The target is a bacterial Roadblock/LAMTOR2 domain-containing protein: MAKLDQLIREIQTELGADFLYMEVVGSDGLSIAGANLTSLDVAAVAARLTMVVKLAGKVADKLNLGEVEENLITVDKGYSLMHELGDGSYFVVLGLARDAALGVARMLMKDYSEQLWDAIPR

The starting binder is an antibody Fv: VH: QVQLVQSGAEMKKPGSSVKVSCKASGGTSSNYIIDWVRQAPGQGLEWMGGIYPVYGTTKYAEKFQGRLTITADRATNTAYMELSSLRFEDTAIYYCARVHLSFREGNYIPYWGQGTLVTVSS VL: DIVMTQSPLSLPVTPGEPASISCRSNQSEFAPFDSLYLNWYLQRPGQSPQVLIYFGDYRAPGVPDRFSGSGSGTDFTLKISRVEAEDVGVYYCMQELQVPHTFGPGTKVDIK

The predicted pose of the binder on its target:
Amino acid sequence: MAKLDQLIREIQTELGADFLYMEVVGSDGLSIAGANLTSLDVAAVAARLTMVVKLAGKVADKLNLGEVEENLITVDKGYSLMHELGDGSYFVVLGLARDAALGVARMLMKDYSEQLWDAIPR
Amino acid sequence: QVQLVQSGAEMKKPGSSVKVSCKASGGTSSNYIIDWVRQAPGQGLEWMGGIYPVYGTTKYAEKFQGRLTITADRATNTAYMELSSLRFEDTAIYYCARVHLSFREGNYIPYWGQGTLVTVSS
Amino acid sequence: DIVMTQSPLSLPVTPGEPASISCRSNQSEFAPFDSLYLNWYLQRPGQSPQVLIYFGDYRAPGVPDRFSGSGSGTDFTLKISRVEAEDVGVYYCMQELQVPHTFGPGTKVDIK
Repeated sequence: MAKLDQLIREIQTELGADFLYMEVVGSDGLSIAGANLTSLDVAAVAARLTMVVKLAGKVADKLNLGEVEENLITVDKGYSLMHELGDGSYFVVLGLARDAALGVARMLMKDYSEQLWDAIPR
Repeated sequence: QVQLVQSGAEMKKPGSSVKVSCKASGGTSSNYIIDWVRQAPGQGLEWMGGIYPVYGTTKYAEKFQGRLTITADRATNTAYMELSSLRFEDTAIYYCARVHLSFREGNYIPYWGQGTLVTVSS
Repeated sequence: DIVMTQSPLSLPVTPGEPASISCRSNQSEFAPFDSLYLNWYLQRPGQSPQVLIYFGDYRAPGVPDRFSGSGSGTDFTLKISRVEAEDVGVYYCMQELQVPHTFGPGTKVDIK
């Protein structure tokens, strides 16, 4: 938990003003760590995004497209970028400002994915 | 694979409490939920509640709130349920169940205990 | 609470014939996603339940392909294309979308 919180703060620092929220969420919709700079109930939003991640995975499987690496929702107020961690029992959602550089966010998710997974209590 | 072995049958009087244990063997993942499900004689299955042992978080069906306590001991890989203020209608077989958690396969119960008969009579 | 119903509650079958079990929920919170949280369990006489179908329509390991699940929204179906004697038992649908998680009342499948 302390290491997971530290990693989230590192990602928040790297993104600066582009960072809106981040949550680490289990397959049951439980948020175990996060940071939220918005007025949204992001833990509840993340629980609902669990359904999107599951559906995307099922669609990819039914169409034989391979493993899902990323889900991205682009809206007028920003982005929600989602990546599964490790064995697919957890995912991270990263909320970004509308003008964020997605390339930076994707690089951070790639660079931090293994560390985030290793920091989840087991 | 995972085996769930429950404690033995119990004979109880109304107003007393019962504590049922559920010990897992095999499997090493800490990313699971233990659910408790009961079945009254000749009746269907009823979900009672569950625990996420790594985090200690619990959920209860509202009808059992205040009477049911679910706990887990990670050192011994054992979950417990305790039902207090027993009534005649609490006579049932009580199952523990280990929930598989996955974004890729959904959440479902591949492993069930053998069941524990609890009989409430005067 | 999501109330699950099943139809029929008792289903006598002849071996070799098809069987179909309906499961319905009284509400749909997230219609395109509801099936992702719909599972089917078989309880054979004197046994603990066992998973047959999960994630709406995935067959559990070892479950024969004569079993299939389908449905969306509030209506779900379990089909057995050709019933065999070993299929006797009580079939339960279960939703895991909302707490409390709830089962249907069960459909008892028996050989005529």

The site includes a helical face running from target Arg48 to Lys62, where hydrophobic side chains lie among lysines, together with loops and strands around Ser27 and Gly88 and the tail ending at Arg122. Binder residues are marked heavy or light and numbered sequentially along each chain; all others belong to the target. Every structure here is a model, and every binding outcome is computed rather than measured.

## Candidate 1

The substitutions are heavy p.Val54Pro and light p.Phe33Met. The valine, in CDR-H2, rests against target Pro121, and the phenylalanine, in CDR-L1, covers Met51, Val52 and Leu55. Computed against the starting design, the initial baseline, the pair is strongly negative for binding.

Both new residues keep those contacts, but heavy Tyr52 leaves Asp28 and heavy Tyr55 loses its hydrogen bond to Tyr90. Proline may distort CDR-H2, although the lost aromatic ring could also matter.

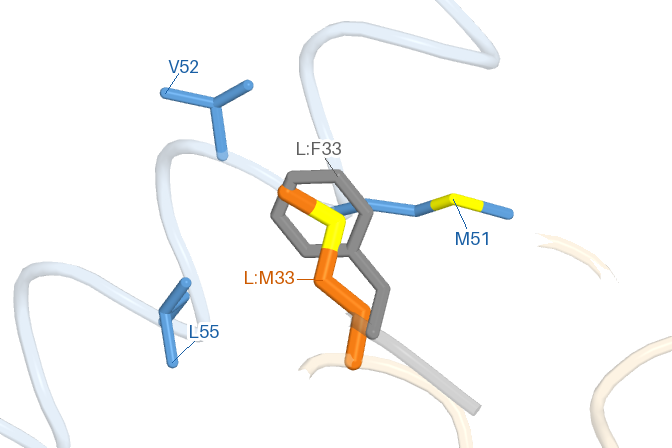
Light p.Phe33Met, with the old side chain gray, the new one orange, and target Met51, Val52 and Leu55 blue. Here and below, any dashes link polar atoms that lie close in one sampled model; the description keeps to bonds found in a majority of the models.

## Candidate 2

Heavy p.Tyr52Phe alters a CDR-H2 residue that touches target Asp28 and hydrogen-bonds to Tyr90. Light p.Asp57Asn alters a CDR-L2 residue that forms salt bridges with Lys58 and Lys62. With both, the predicted association seems to deteriorate sharply.

The binder cannot be placed reliably, so its new contacts are unknown. Both substitutions nearly preserve shape, which suggests that the hydroxyl, the negative charge or both contribute.

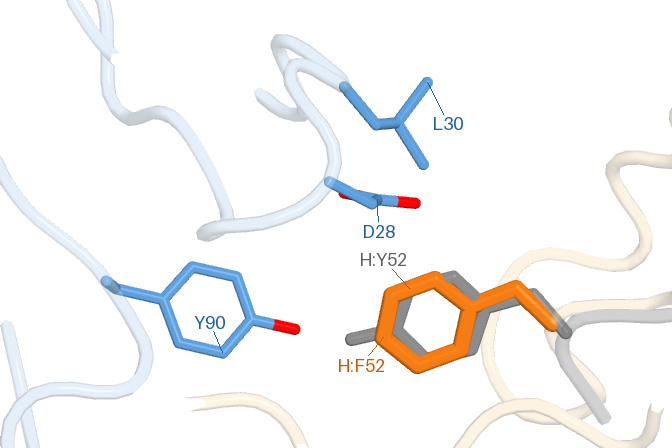
Heavy p.Tyr52Phe beside target Asp28, Leu30 and Tyr90.

## Candidate 3

Heavy p.Ser102Arg falls in CDR-H3, where the serine's backbone hydrogen-bonds to target Ser27. Light p.Phe33Thr replaces the ring over Met51, Val52 and Leu55. Once they are introduced, the modelled interaction weakens greatly.

No dependable arrangement of the complex emerges. Arginine may be too bulky here, or threonine too small and polar for the hydrophobic patch.

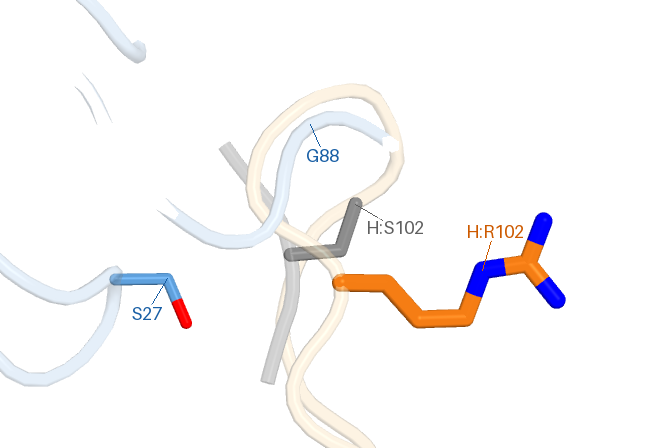
Heavy p.Ser102Arg with target Ser27 and Gly88.

## Candidate 4

Heavy p.Phe103Met changes the CDR-H3 residue lodged in a pocket formed by target Gly26, Ser27, Thr50, Val53, Lys54 and Ser89 through Phe91. Light p.Leu97Met changes a CDR-L3 residue that only grazes Met51. Computed against the baseline, the pair is positive for binding, and both are carried forward.

Heavy Met103 retains much of the pocket and the backbone hydrogen bond to Gly88, while light Met97 settles against Met51. A more adaptable pocket residue or closer packing on the helix could explain the gain.

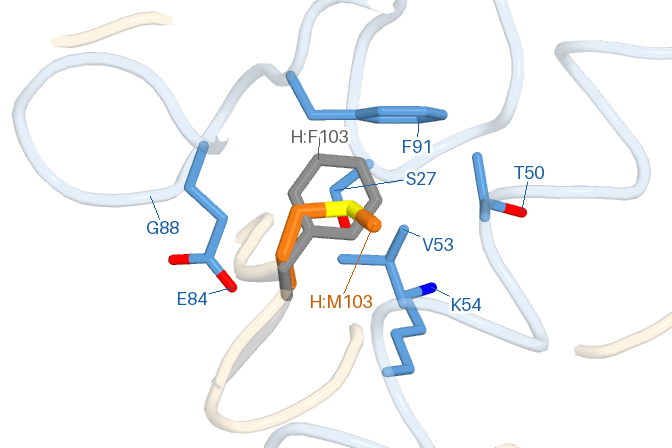
Heavy p.Phe103Met among target Ser27, Thr50, Val53, Lys54 and Phe91.

## Candidate 5

Light p.Tyr37Phe affects a CDR-L1 ring lying against target Met51, and light p.Asp57Ile replaces the partner of Lys58 and Lys62. With these substitutions, the modelled association seems to deteriorate severely.

The model offers no trustworthy placement. As in candidate 2, removal of the aspartate accompanies a large loss, suggesting that the lysines need a countercharge. Each candidate also removes a tyrosine hydroxyl, however, so the cause is not isolated.

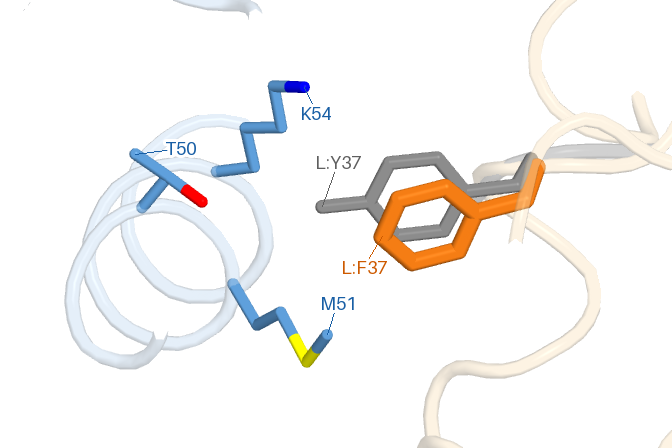
Light p.Tyr37Phe, laid onto the earlier design's pose, with target Thr50, Met51 and Lys54.

## Candidate 6

Heavy p.Tyr52Arg replaces a ring that now touches target Asp28 and Leu30 and hydrogen-bonds to Tyr90. Heavy p.Met103Leu changes the pocket residue beside Val53 and Phe91. Once both are introduced, the predicted interaction strengthens, and this candidate becomes the baseline.

Heavy Arg52 keeps the bond to Tyr90 and adds a salt bridge with Asp28. Heavy Leu103 gives up Thr50 but reaches Glu84, Ser89 and Tyr90. Charge pairing and pocket fit are both plausible contributors.

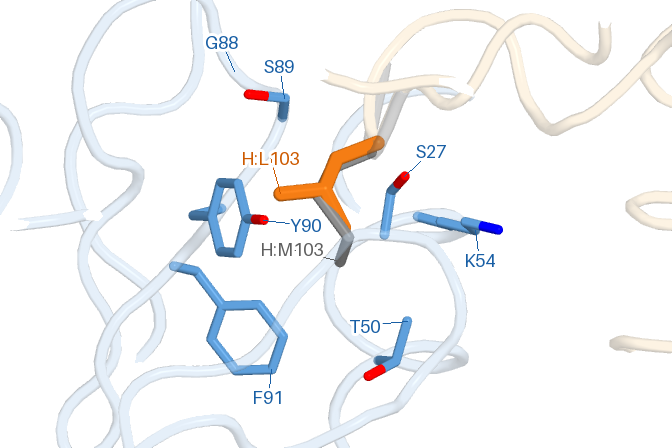
Heavy p.Met103Leu among target Ser27, Lys54, Ser89, Tyr90 and Phe91.

## Candidate 7

Heavy p.Leu103Gln puts an amide where leucine meets target Val53, Tyr90, Phe91 and their neighbours. Computed against the baseline, it is strongly negative for binding.

Glutamine adds hydrogen bonds to Ser27, Thr50 and Lys54, and heavy Ser30 and heavy Asn31 gain others. These probably fail to repay the cost of stripping water from an amide in a partly hydrophobic pocket. Extra hydrogen bonds need not make a better interface.

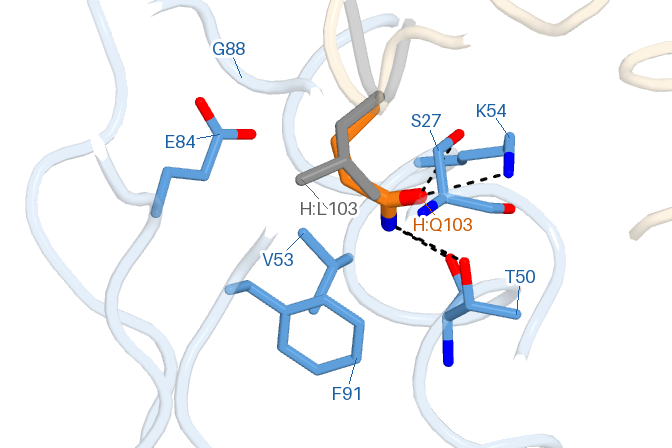
Heavy p.Leu103Gln among target Ser27, Thr50, Val53, Lys54 and Phe91.

## Candidate 8

Light p.Asp34Met changes a CDR-L1 residue that has no lasting contact with the target. With it, the predicted association seems to improve, and the substitution joins the baseline.

Methionine makes no lasting contact either, and neighbouring light Phe33 loses touch with Val52. The contacts do not explain the gain; an indirect effect on loop shape or charge is possible.

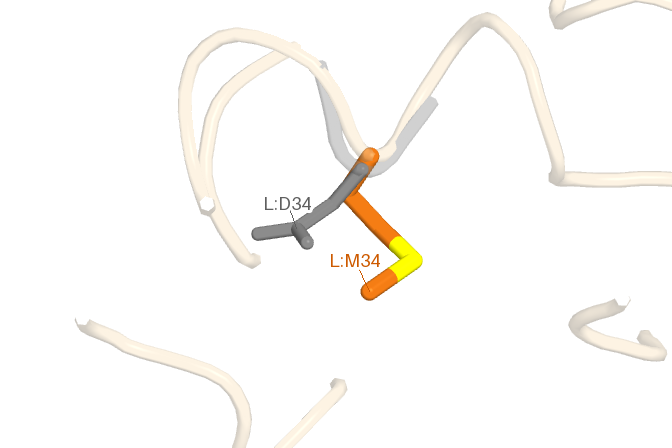
Light p.Asp34Met, with no target residue near enough to be drawn.

## Candidate 9

Heavy p.Ser30Arg alters a CDR-H1 residue resting on target Arg122. Heavy p.Arg104Ser replaces a CDR-H3 residue that pairs with Glu84 and touches Gly88. Once they are introduced, the modelled interaction weakens.

Heavy Arg30 reaches Trp117 but brings its positive charge close to Arg122, while heavy Ser104 loses steady hold of the target. Repulsion, the missing salt bridge or both may be responsible.

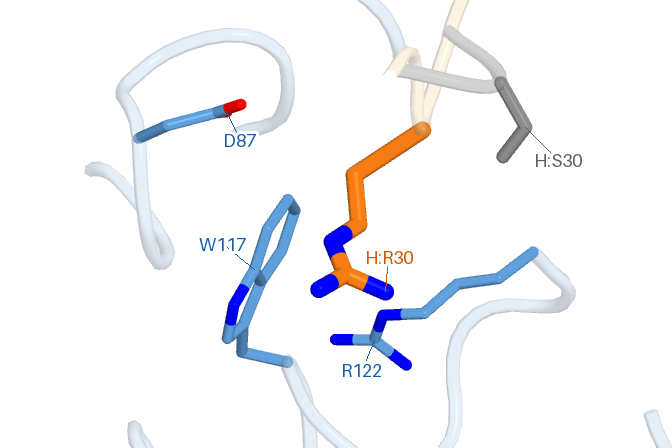
Heavy p.Ser30Arg near target Asp87, Trp117 and Arg122.

## Candidate 10

Heavy p.Leu103Phe returns the original ring to the pocket, where leucine lies among target Ser27, Val53, Glu84 and Phe91. Computed against the baseline, the reversion is negative for binding.

The ring regains Gly26 and Thr50 and keeps the backbone bond to Gly88, but no longer packs against Glu84 or Gly88. This single substitution shows that leucine is preferred in the present background, perhaps because it fits more easily than a large, rigid ring.

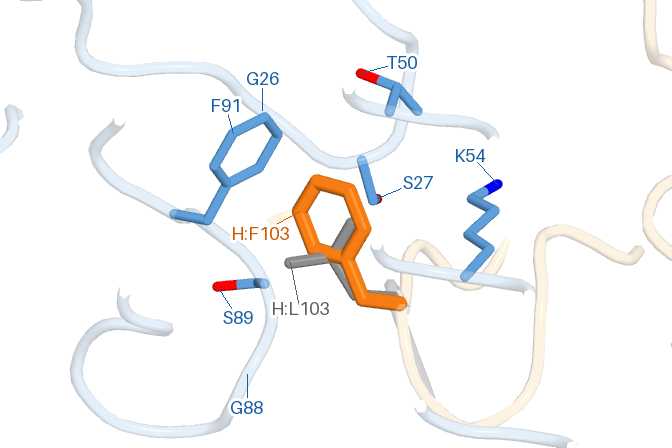
Heavy p.Leu103Phe among target Gly26, Ser27, Thr50, Gly88 and Phe91.

## Candidate 11

Heavy p.Leu103Ile moves the branch point of the pocket side chain. Light p.Leu36Arg replaces a CDR-L1 leucine lying across target Lys54, Leu55 and Lys58. With both, the computed association seems to deteriorate markedly.

Isoleucine keeps the pocket contacts except Ser89. Arginine keeps the helix contacts but places a positive charge beside Lys58. Repulsion is a likely cause, though a poorer fit of isoleucine cannot be excluded.

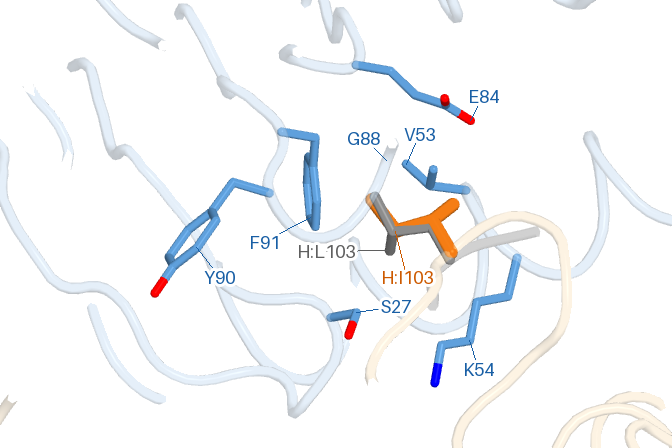
Heavy p.Leu103Ile among target Ser27, Val53, Glu84, Tyr90 and Phe91.

## Candidate 12

In CDR-L1, light p.Phe30Tyr adds a hydroxyl to the ring against target Arg48 and Met51, and light p.Leu36Val shortens the residue across Lys54, Leu55 and Lys58. Once they are introduced, the predicted interaction persists essentially unaltered, and neither is kept.

Tyrosine adds a hydrogen bond to Arg48, and valine retains leucine's partners. Both positions appear to tolerate conservative change, unless opposing effects cancel.

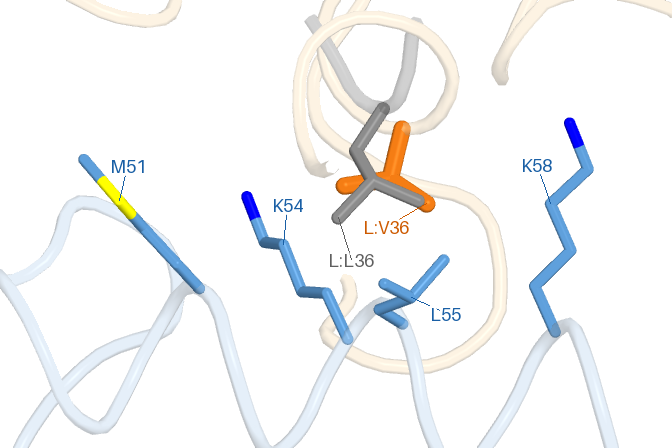
Light p.Leu36Val beside target Met51, Lys54, Leu55 and Lys58.

## Candidate 13

Heavy p.Asn31Val replaces a CDR-H1 residue that hydrogen-bonds to target Ser89. Computed against the baseline, it is flat for binding and is not adopted.

Valine instead nestles against Ser89, Tyr90 and Arg122, and heavy Tyr55 gains a bond to the backbone of Pro121. The new contacts seem roughly to offset the lost one.

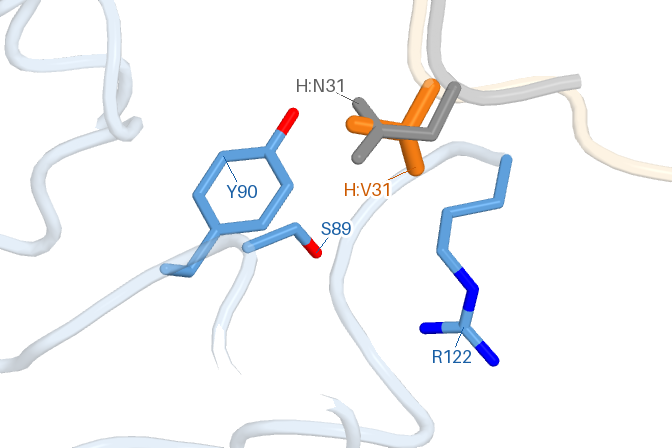
Heavy p.Asn31Val with target Ser89, Tyr90 and Arg122.

## Candidate 14

Heavy p.Ser102Asn enlarges the residue whose backbone bonds to target Ser27. With it, the modelled association seems to hold, and the baseline stands.

The backbone bond survives, as it requires no particular side chain. Asparagine adds a hydrogen bond to the backbone of Asp87, which may be worth little more than the bonds to water it replaces.

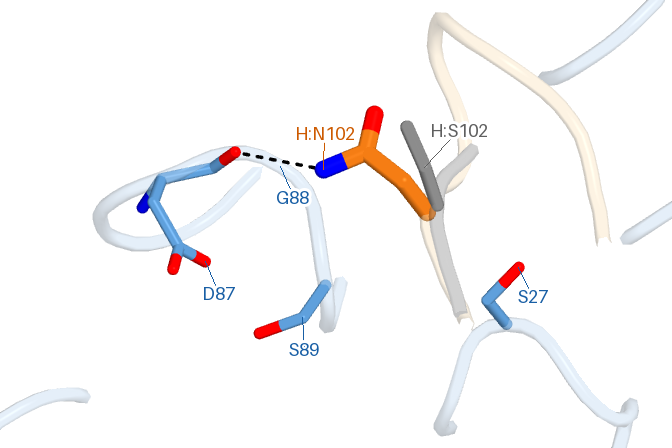
Heavy p.Ser102Asn with target Ser27, Asp87, Gly88 and Ser89.

## Candidate 15

Heavy p.Ser30Gly removes the small side chain resting on target Arg122. Once it is introduced, the computed interaction remains about the same, and serine stays.

Glycine makes no persistent contact, so the touch on the target's tail probably contributes little.

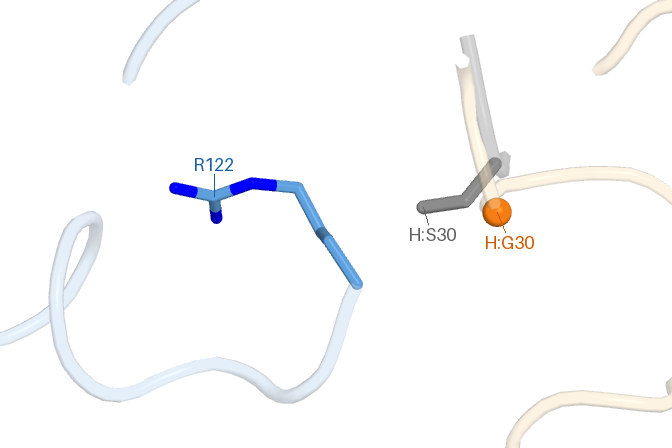
Heavy p.Ser30Gly beside target Arg122.

## Candidate 16

Heavy p.Tyr55Gly removes a CDR-H2 ring that touches target Met1, Ile32 and Pro121 and hydrogen-bonds to Tyr90. Heavy p.Arg104Thr replaces the partner of Glu84. Computed against the baseline, the pair is negative for binding.

Glycine retains none of the ring's contacts, and threonine merely brushes Glu84. Either loss could account for the decline; as in candidate 9, the arginine is not tested alone.

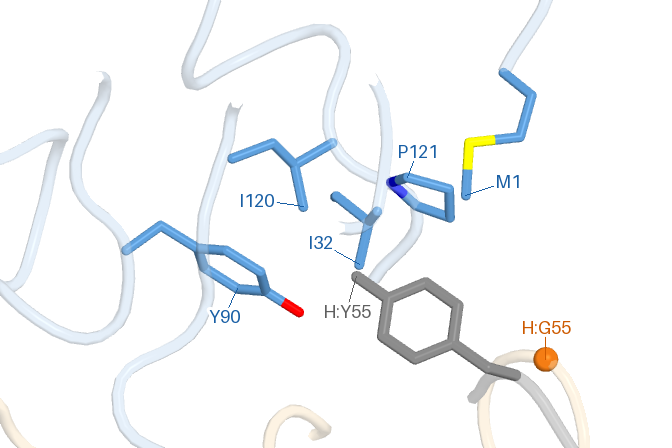
Heavy p.Tyr55Gly with target Met1, Ile32, Tyr90, Ile120 and Pro121.

## Candidate 17

Light p.Phe55Leu replaces a CDR-L2 ring lying along target Lys54 and Lys58. With it, the predicted association seems to deteriorate.

Leucine preserves the backbone hydrogen bond to Lys58 but loses the packing against both lysines. A broad aromatic face probably suits their long side chains better, and new contacts from light Ser35 and light Tyr58 apparently do not compensate.

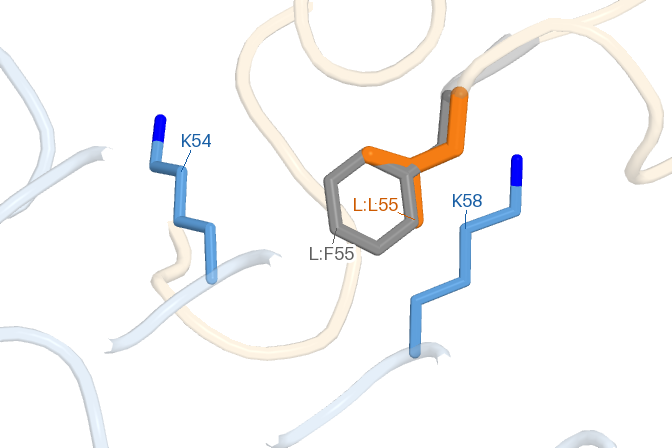
Light p.Phe55Leu beside target Lys54 and Lys58.

## The resulting design

The best design overall is candidate 8: VH: QVQLVQSGAEMKKPGSSVKVSCKASGGTSSNYIIDWVRQAPGQGLEWMGGIRPVYGTTKYAEKFQGRLTITADRATNTAYMELSSLRFEDTAIYYCARVHLSLREGNYIPYWGQGTLVTVSS VL: DIVMTQSPLSLPVTPGEPASISCRSNQSEFAPFMSLYLNWYLQRPGQSPQVLIYFGDYRAPGVPDRFSGSGSGTDFTLKISRVEAEDVGVYYCMQEMQVPHTFGPGTKVDIK

It carries heavy p.Tyr52Arg, heavy p.Phe103Leu, light p.Asp34Met and light p.Leu97Met. Its predicted binding is far better than that of the starting design, and its interface is modelled with confidence.

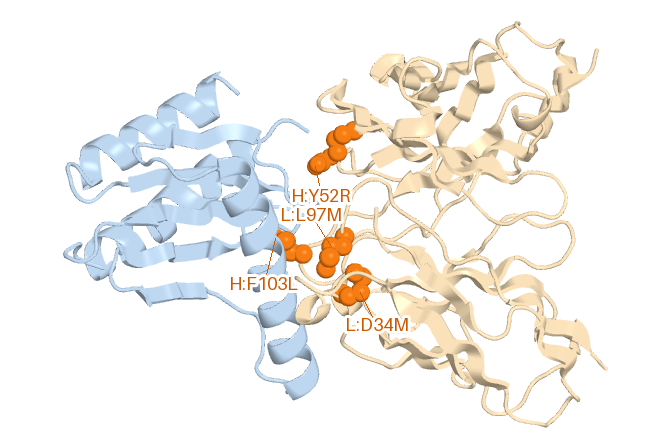
The whole final complex, with the target pale blue, the binder pale orange and the side chains that differ from the start as orange spheres.

## What the target wants

The predictions favor a hydrophobic residue at heavy 103, held by a backbone bond to target Gly88. In direct comparisons, leucine does better than phenylalanine and far better than glutamine. Around this pocket they favor complementary charges: heavy Arg52 against Asp28, heavy Arg104 against Glu84, and light Asp57 against Lys58 and Lys62. Support for these pairings, and for the ring of heavy Tyr55, comes only from combined substitutions.

Along the helix, the predictions favor an aromatic ring at light 55 and, less certainly, hydrophobic cover from light Phe33, light Leu36 and light Met97. Methionine is preferred to aspartate at light 34 for reasons the contacts do not reveal. Heavy 30, 31 and 102 accept modest changes without benefit.

The models argue against burying a polar side chain in the pocket, removing salt-bridge partners, or placing a positive charge beside target Lys58 or Arg122.